Scientist: The site on this target, a DUF1904 domain-containing protein from Sporomusaceae, mixes aromatic and aliphatic patches with charges of both signs. How does a nanobody cover the greasy parts without stranding a charge?

The target is: MPQFLIKGMKVKEIQNISTQLVNELEEIIGCPRDYFRIECVDSTLIKDGDIIAECPMVQVNWFDRGQDIQDKVAASLTENIKRAGYEQVEIFFIVLERNKYYENGRHL

The starting nanobody is: QVQLAETGGGLVQPGGARTLSCAASESIIRFLGIGWYRQAPGKPRELVAEITASGSTIYGDSLKGRFTISRDNAANTVNLQMNNLAPEDTALYYCNALDDAFPSFRDYWGQGTQVTVSS

The predicted pose of the binder on its target:
């Protein structure tokens, strides 16, 4: 269940790229397409008293799949977001630990 | 939908070796972990060996050094090489895969393959 938190993009823009992105992620990761969780996060970037324009930023929360898969996922995200008209894309990964992930009060 | 099929069990003499194989019906790279558990009669099921999604291996404490897990991603198989087998290794060996399905995680289990080490 990889989770994608996307800041700095509109809901409609994410909707428009999501099918092709999930097609690619399905091949890269091997997970069925309904495993991917994509969320649009409302955010406001503040720099030294000013509200400034954002570039897209993607946080990926997942269980570790190795650097090779991670690089391919980052490339897929970058390509799809740039095709949506953005010149700058930032991505970072947060590796989850099984004993810190809970479902209905029980960890893995 | 995910199916795991174990092969390679049977009768083995003490000190012998055996390779178990688990064939998965889907690509094994998708799983958070895939590997082997075993259960002897009247005992709890215990971890034998696991390969995680990152490629790390984990072994049960009492099994280190005698057993080796490996995977073949192209064949969708996970193999357990067992060396220097003893009567205490007699058990039903299960293939297990941990899946990070959304919204709930799932375990998949094979039906098991019996390994019997004769006295």
């Amino acid at each position: 269940m990889p989770q994608f938190l996307i800041k700095g993009m509109k809901v409609k823009e994410i909707q428009n790229i999501s099918t092709q992105l999930v097609n690619e992620l399905e091949e890269i990761i091997g997970c069925p397409r309904d495993y991917f969780r994509i969320e649009c996060v409302d955010s406001t970037l503040i720099k030294d008293g000013d509200i400034i324009a954002e570039c897209p930023m993607v946080q990926v929360n997942w269980f570790d799949r190795g650097q090779d898969i991670q690089d391919k996922v980052a490339a897929s995200l970058t390509e799809n977001i740039k095709r949506a008209g953005y010149e700058q894309v930032e991505i970072f990964f947060i590796v989850l630990e099984r004993n810190k992930y809970y479902e209905n009060g029980r960890h893995l | 939908q995910v199916q795991l099929a174990e092969t390679g069990g049977g009768l083995v003499q003490p000190g012998g070796a055996r390779t178990l194989s688990c064939a998965a019906s889907e690509s094994i790279i998708r799983f958070l972990g895939i590997g082997w558990y075993r259960q002897a009669p009247g005992k709890p099921r215990e971890l034998v060996a696991e390969i995680t999604a990152s490629g790390s291996t984990i072994y049960g404490d009492s099994l280190k050094g005698r057993f080796t897990i490996s995977r073949d991603n192209a064949a969708n198989t996970v193999n357990l090489q067992m060396n220097n087998l003893a009567p205490e290794d007699t058990a039903l060996y299960y293939c297990n895969a941990l899946d990070d399905a959304f919204p709930s995680f799932r375990d998949y289990w094979g039906q098991g393959t019996q390994v019997t080490v004769s006295s």

Colleague: All structures and binding effects here come from computation, with nothing measured. Numbering runs sequentially along each chain, without an antibody scheme. Mutations are always in the nanobody, and each variant is compared with the parent sequence, which changes only when a variant beats it.

Scientist: Take L32F/T52N. In CDR1, L32 packs against target F63 and hydrogen-bonds through its backbone to target R98, which T52 in CDR2 only grazes.

Colleague: The predicted effect is negative, and no reliable pose emerges. Phenylalanine may be too bulky beside target F63, though either mutation could be responsible.

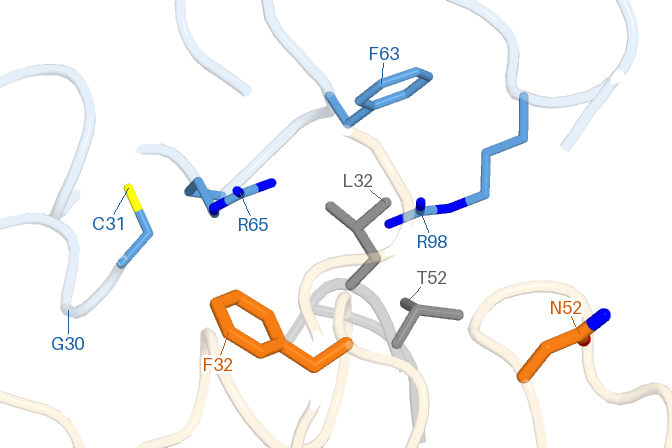
L32F/T52N near target F63 and R98, with old side chains gray, new ones orange and target residues blue. Dashes in these pictures mark polar contacts in a single prediction; some don't hold up in repeat predictions, and the text doesn't count them.

Scientist: What about D100E/F102W in CDR3? D100 hydrogen-bonds to target M1 and forms a salt bridge with target R65; F102 lies against target M1 and Y35.

Colleague: The prediction is essentially unchanged, so the parent stays. E100 keeps those bonds, while W102 trades target Y35 for R37. Preserving charge and aromatic character probably makes this an even exchange.

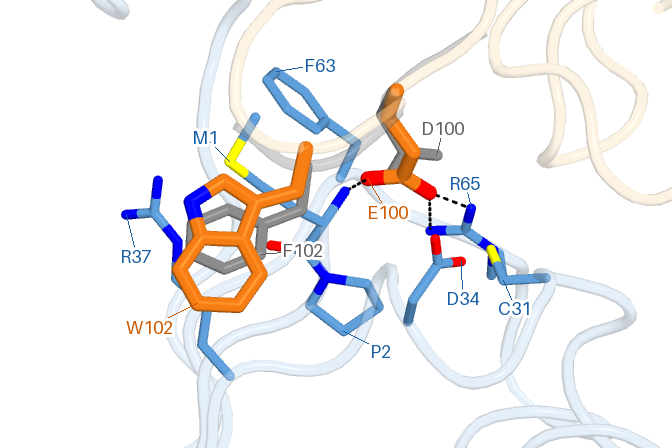
D100E/F102W with target M1, R37 and R65.

Scientist: And S54A/A101P/F105W? S54 touches target D64 and A101 touches target Y35. F105 sits among target M1, F63, Y101, E103 and L108.

Colleague: It comes out far ahead in the prediction and becomes the parent sequence. A54 keeps its contact, P101 packs against target F63, Y101 and L108, and W105 meets target E103, R106, H107 and L108. Proline may stiffen CDR3 while the larger indole covers more surface, but their contributions aren't separated.

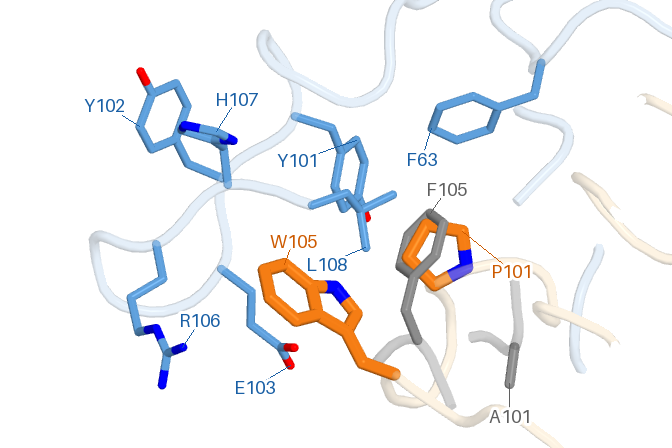
F105W and A101P with target F63, Y101, H107 and L108.

Scientist: Then I58T/F102E? I58 in CDR2 has no lasting target contact, and F102 now rests on target M1, Y35 and R37.

Colleague: This is computed to be strongly favorable, making it the new parent sequence. T58 remains unengaged and E102 touches only target Y35. Elsewhere, nanobody S104 gains a hydrogen bond to target E103, and W105 reaches target F63. The loop may settle better, but the mutated residues' own contacts don't explain the gain.

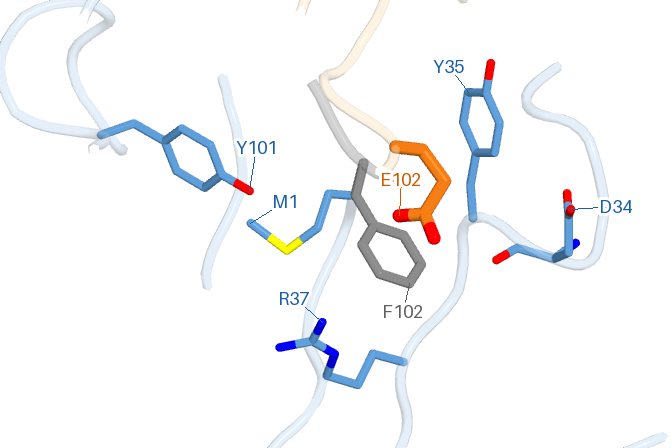
F102E with target M1, Y35 and R37.

Scientist: How does E50S/S104R fare? E50 in CDR2 forms a salt bridge with target R98, and S104 has that bond to target E103.

Colleague: The predicted effect is strongly negative. S50 loses contact, while R104 makes a salt bridge with target E103. The new ion pair apparently cannot replace the old, though arginine may carry its own cost.

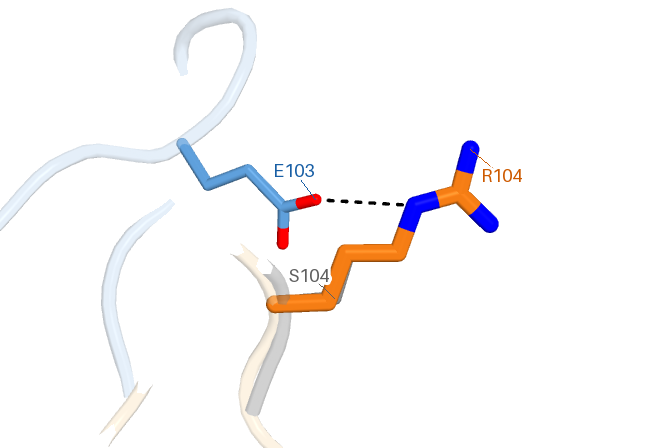
S104R beside target E103.

Scientist: Consider D99H/P101M/E102Q. D99 hydrogen-bonds to target Y35, which E102 also touches, and P101 lies against target M1, F63 and Y101.

Colleague: It falls far behind in the prediction, without a trustworthy pose. Removing two negative charges and the proline's constraint could unsettle CDR3.

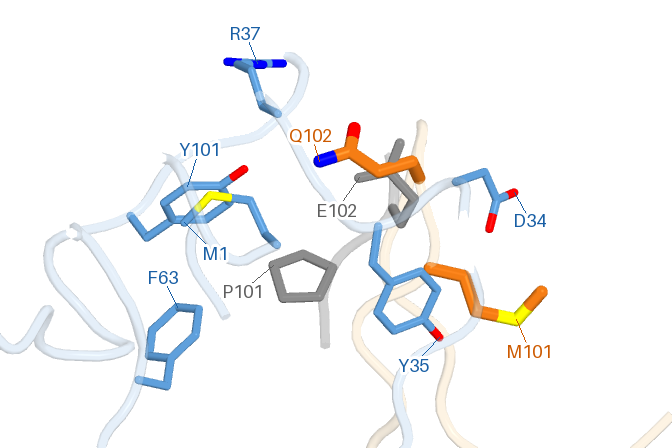
E102Q and P101M near target M1, Y35 and F63.

Scientist: What of E50Q/A53F/D99L? E50 pairs with target R98, A53 in CDR2 rests against target R65, and D99 bonds to target Y35.

Colleague: That is computed to be highly unfavorable, and its placement is uncertain. Glutamine cannot form the salt bridge, leucine cannot supply the side-chain hydrogen bond, and phenylalanine may crowd target R65. Any could matter.

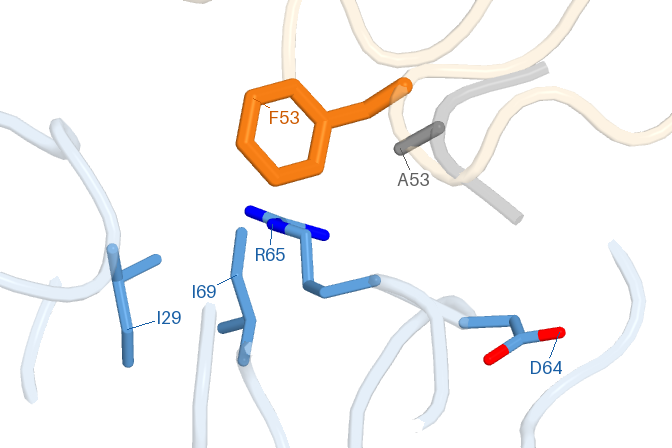
A53F near target D64 and R65.

Scientist: Suppose we take I29L/A54L/D100S. Nanobody I29, in CDR1, packs against target I29 and I69. A54 touches target D64, and D100 engages target M1, Y35 and R65.

Colleague: The predicted effect is negative and large, with no dependable pose. Losing the charge opposite target R65 is a plausible cause, although either leucine might also fit poorly.

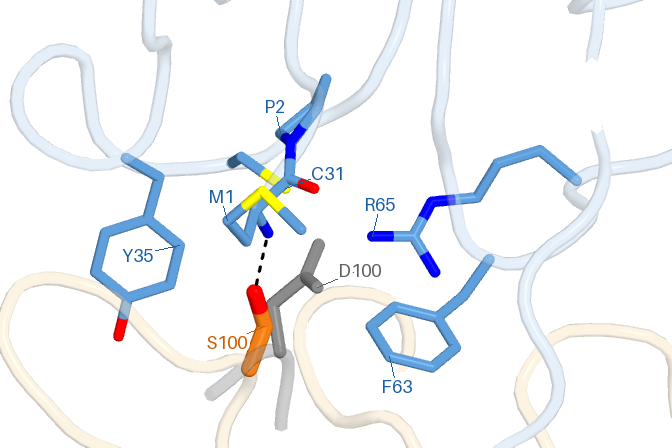
D100S near target M1, Y35 and R65.

Scientist: And I29L/L32F/D99A? Nanobody I29 covers the two target isoleucines, L32 meets target F63, and D99 bonds to target Y35.

Colleague: This variant comes out far behind in the prediction and lacks a clear placement. CDR1 stays hydrophobic but changes shape, while alanine removes a hydrogen-bonding group. I can't separate those costs.

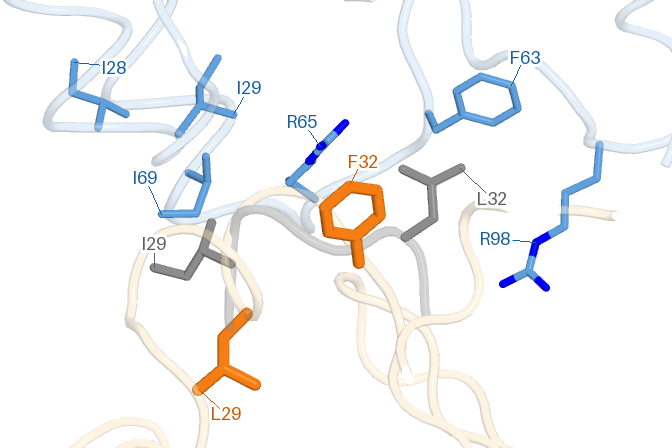
L32F and I29L overlaid on the parent's pose, near target I29, F63 and I69.

Scientist: How about R30S/A53N? In CDR1, R30 lies along target G30, C31 and P32 and hydrogen-bonds to target I29, Y35 and R65. A53 touches target R65.

Colleague: The pair is computed to be very unfavorable, leaving the pose unresolved. Serine is probably too short for arginine's double role of packing along the loop and reaching target Y35; asparagine may contribute too.

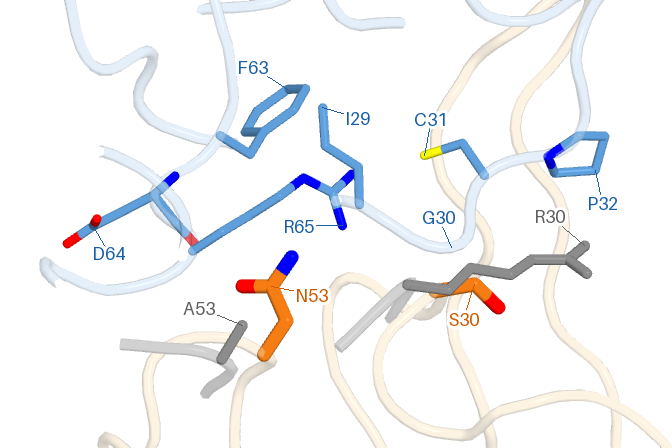
R30S/A53N near target G30, C31, P32 and R65.

Scientist: What happens with L32R/E102R, where L32 contacts target F63 and E102 contacts target Y35?

Colleague: The predicted effect is sharply negative, and no convincing complex forms. Two positive charges enter a site bearing target R65 and R98, so repulsion is plausible, as is a poor fit in leucine's place.

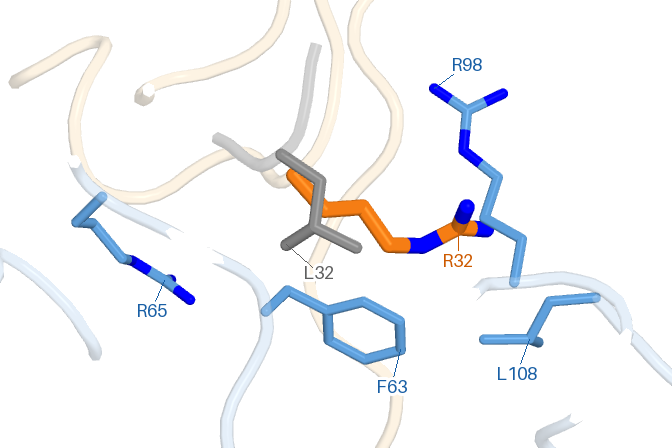
L32R near target F63, R65 and R98.

Scientist: Take L32F/E102Y/P103Y. L32 and E102 have those same contacts, while P103 just brushes target Y101 and E103.

Colleague: It lands far behind in the prediction, with no credible pose. Three added rings may crowd the interface, and losing proline may loosen CDR3. Every L32F variant so far has lost ground, though always with other mutations present.

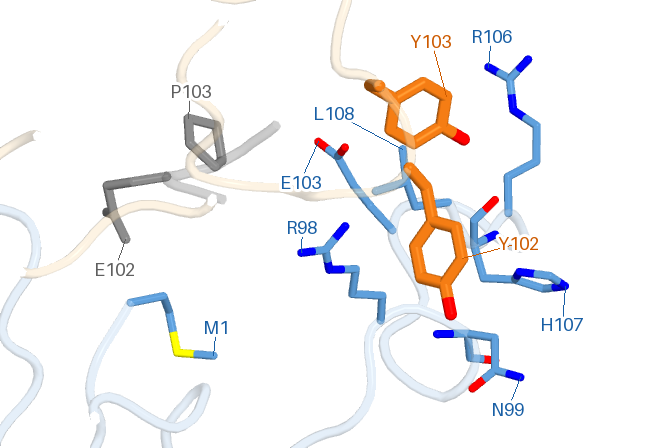
E102Y and P103Y overlaid on the parent's pose, near target M1, E103 and L108.

Scientist: And L32I/A53N/P103D? L32 packs against target F63 and A53 against target R65, while P103 skims target Y101 and E103.

Colleague: That is computed to be strongly unfavorable. I32 and N53 retain their packing partners, but nanobody W105 loses target F63 and R98. D103 sits close to target E103, so like charges or the missing proline may shift the loop.

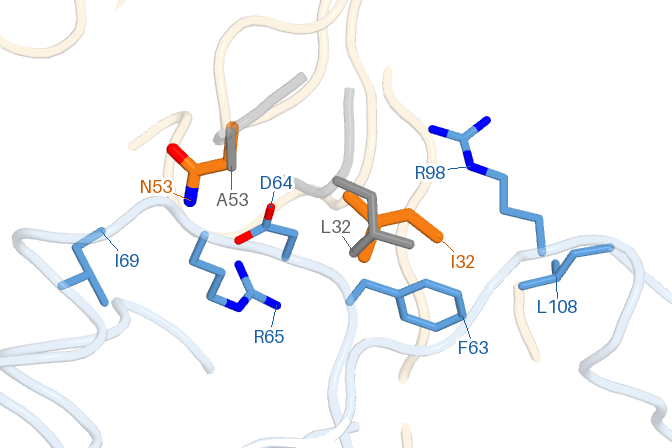
L32I and A53N with target F63, R65 and R98.

Scientist: What about R30F/T52H/L98Q? R30 spans the target loop around C31 and bonds to target Y35. T52 grazes target R98, and L98 in CDR3 packs against target R98 and L108.

Colleague: A large negative effect is predicted, and the pose is unreliable. Phenylalanine lacks arginine's hydrogen-bond donors, and glutamine makes a greasy contact polar. Either could hurt, as could the histidine.

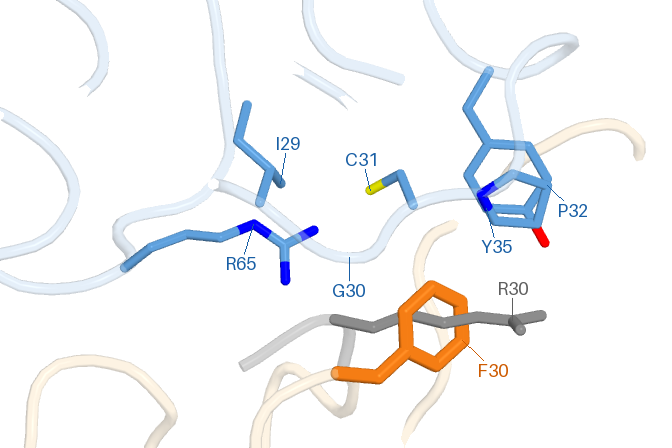
R30F near target C31, P32 and Y35.

Scientist: Now D99E/D100R/P101G. D99 bonds to target Y35, D100 pairs with target R65, and P101 covers target M1, F63 and Y101.

Colleague: It comes out behind in the prediction. E99 keeps its bond, and R100 switches its salt bridge to target E103 while taking over proline's packing partners. G101 hardly touches anything, and nanobody R30 loses its bond to target Y35. The rearrangement seems to compensate only partly.

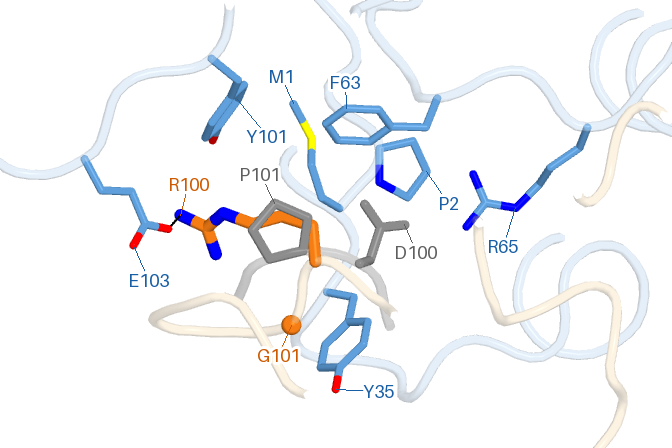
D100R and P101G with target R65, Y101 and E103.

Scientist: How does D100E/E102F compare? D100 engages target M1, Y35 and R65, and E102 touches only target Y35.

Colleague: The computed effect is about neutral, and the parent sequence stands. E100 preserves the salt bridge, and F102 packs against target M1, D34 and Y35. Restoring phenylalanine at no net cost cautions against crediting the earlier gain to E102 alone.

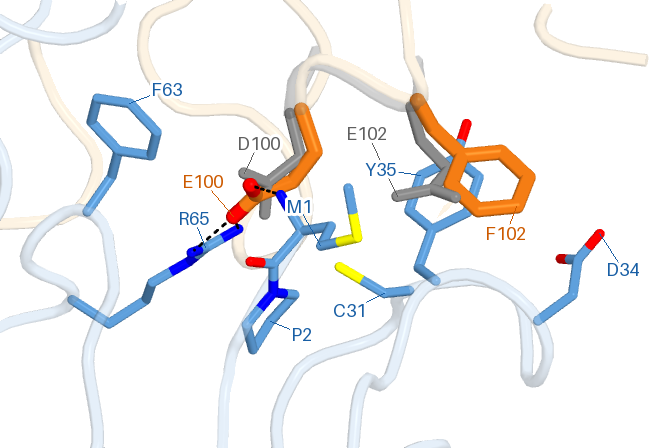
D100E/E102F with target M1, D34, Y35 and R65.

Scientist: And A53N/W105F? A53 rests against target R65, while W105 spans target F63, R98, Y101 and L108.

Colleague: The predicted effect is negative. N53 still touches target R65, but F105 keeps only target Y101 and L108. The smaller ring probably underfills this patch, although asparagine may share the blame.

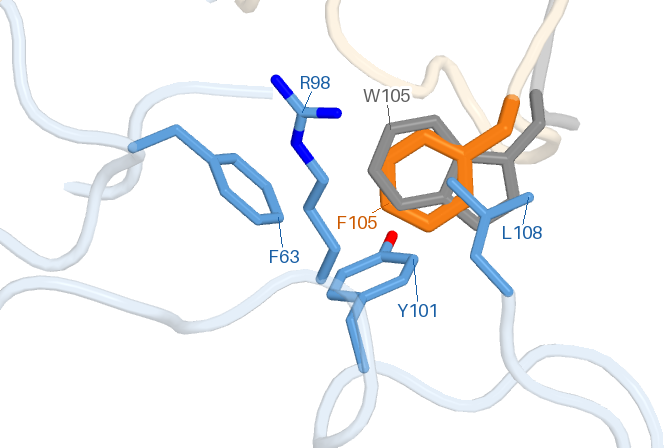
W105F with target F63, R98, Y101 and L108.

Scientist: Consider I29R/D100E/E102W. Nanobody I29 covers target I29 and I69, D100 pairs with target R65, and E102 touches target Y35.

Colleague: This is computed to be unfavorable by a wide margin. R29 gives up that packing for hydrogen bonds to the backbone of target E27 and I28, and neighboring R30 loses several contacts. E100 keeps its salt bridge, and W102 meets target M1, Y35 and R37. Since E100 with W102 was tolerated in the starting design, I suspect I29R.

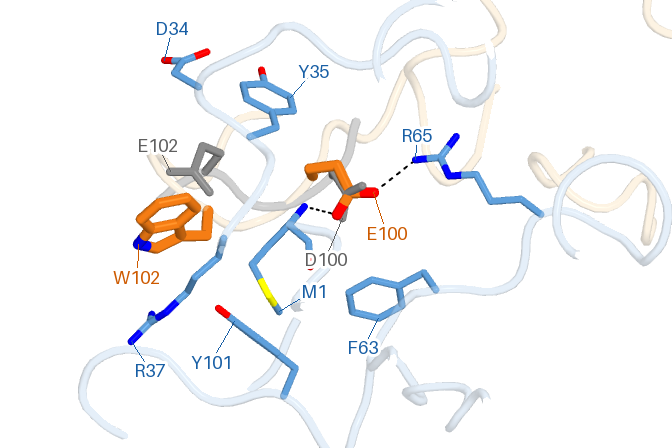
D100E and E102W with target M1, Y35, R37 and R65.

Scientist: What of I29L/R30G? Nanobody I29 packs against the target isoleucines, R30 follows the adjoining loop, and both backbones bond to target R65.

Colleague: The variant comes out far behind in the prediction. L29 and G30 make only glancing contacts. Nanobody R106 picks up a hydrogen bond to target Y35, apparently too little to offset CDR1's lost grip.

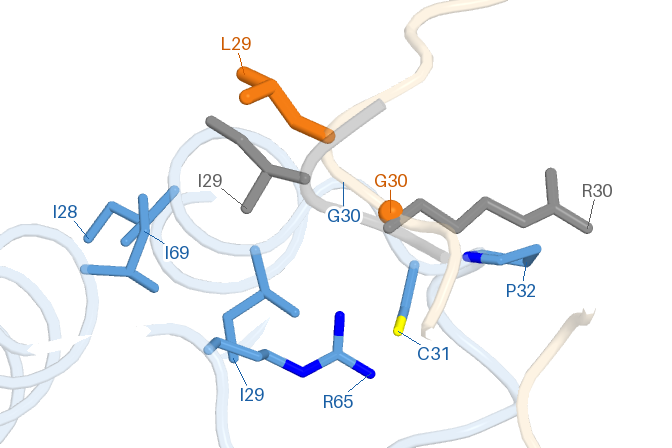
R30G/I29L with target I29, C31, R65 and I69.

Scientist: Which design is best overall, and what does this target want?

Colleague: The one carrying S54A/I58T/A101P/F102E/F105W, far ahead of the start in the prediction and with a confidently modelled interface.

Its sequence is: QVQLAETGGGLVQPGGARTLSCAASESIIRFLGIGWYRQAPGKPRELVAEITAAGSTTYGDSLKGRFTISRDNAANTVNLQMNNLAPEDTALYYCNALDDPEPSWRDYWGQGTQVTVSS

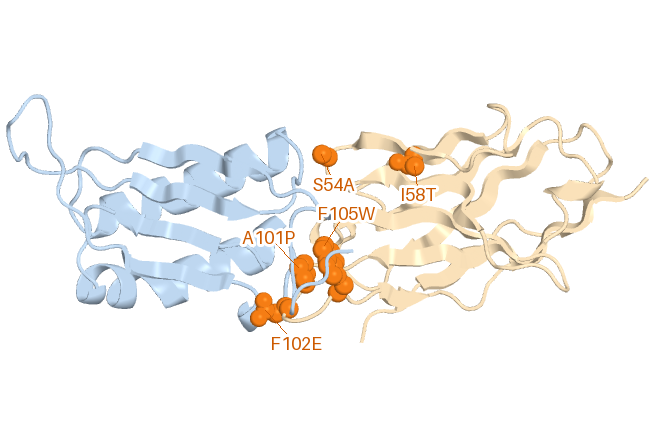
The final complex, with the target pale blue, the nanobody pale orange and side chains that differ from the start as orange spheres.

Colleague: The predictions favor a CDR1 with isoleucine at 29 against target I29 and I69, arginine at 30 reaching target Y35, and leucine at 32 against target F63. They favor acids at 50 and 100, opposite target R98 and R65, a hydrogen-bond acceptor at 99 for target Y35, and small residues at 53 and 54. In CDR3, L98, P101 and W105 together cover target F63, Y101 and L108, while position 102 accepts glutamate or phenylalanine.

Because the mutations came in groups, these individual preferences remain inferences. The predictions argue against shortening R30, placing bulk or charge at 29 or 32, removing the acids that face the target's arginines, or replacing the CDR3 prolines.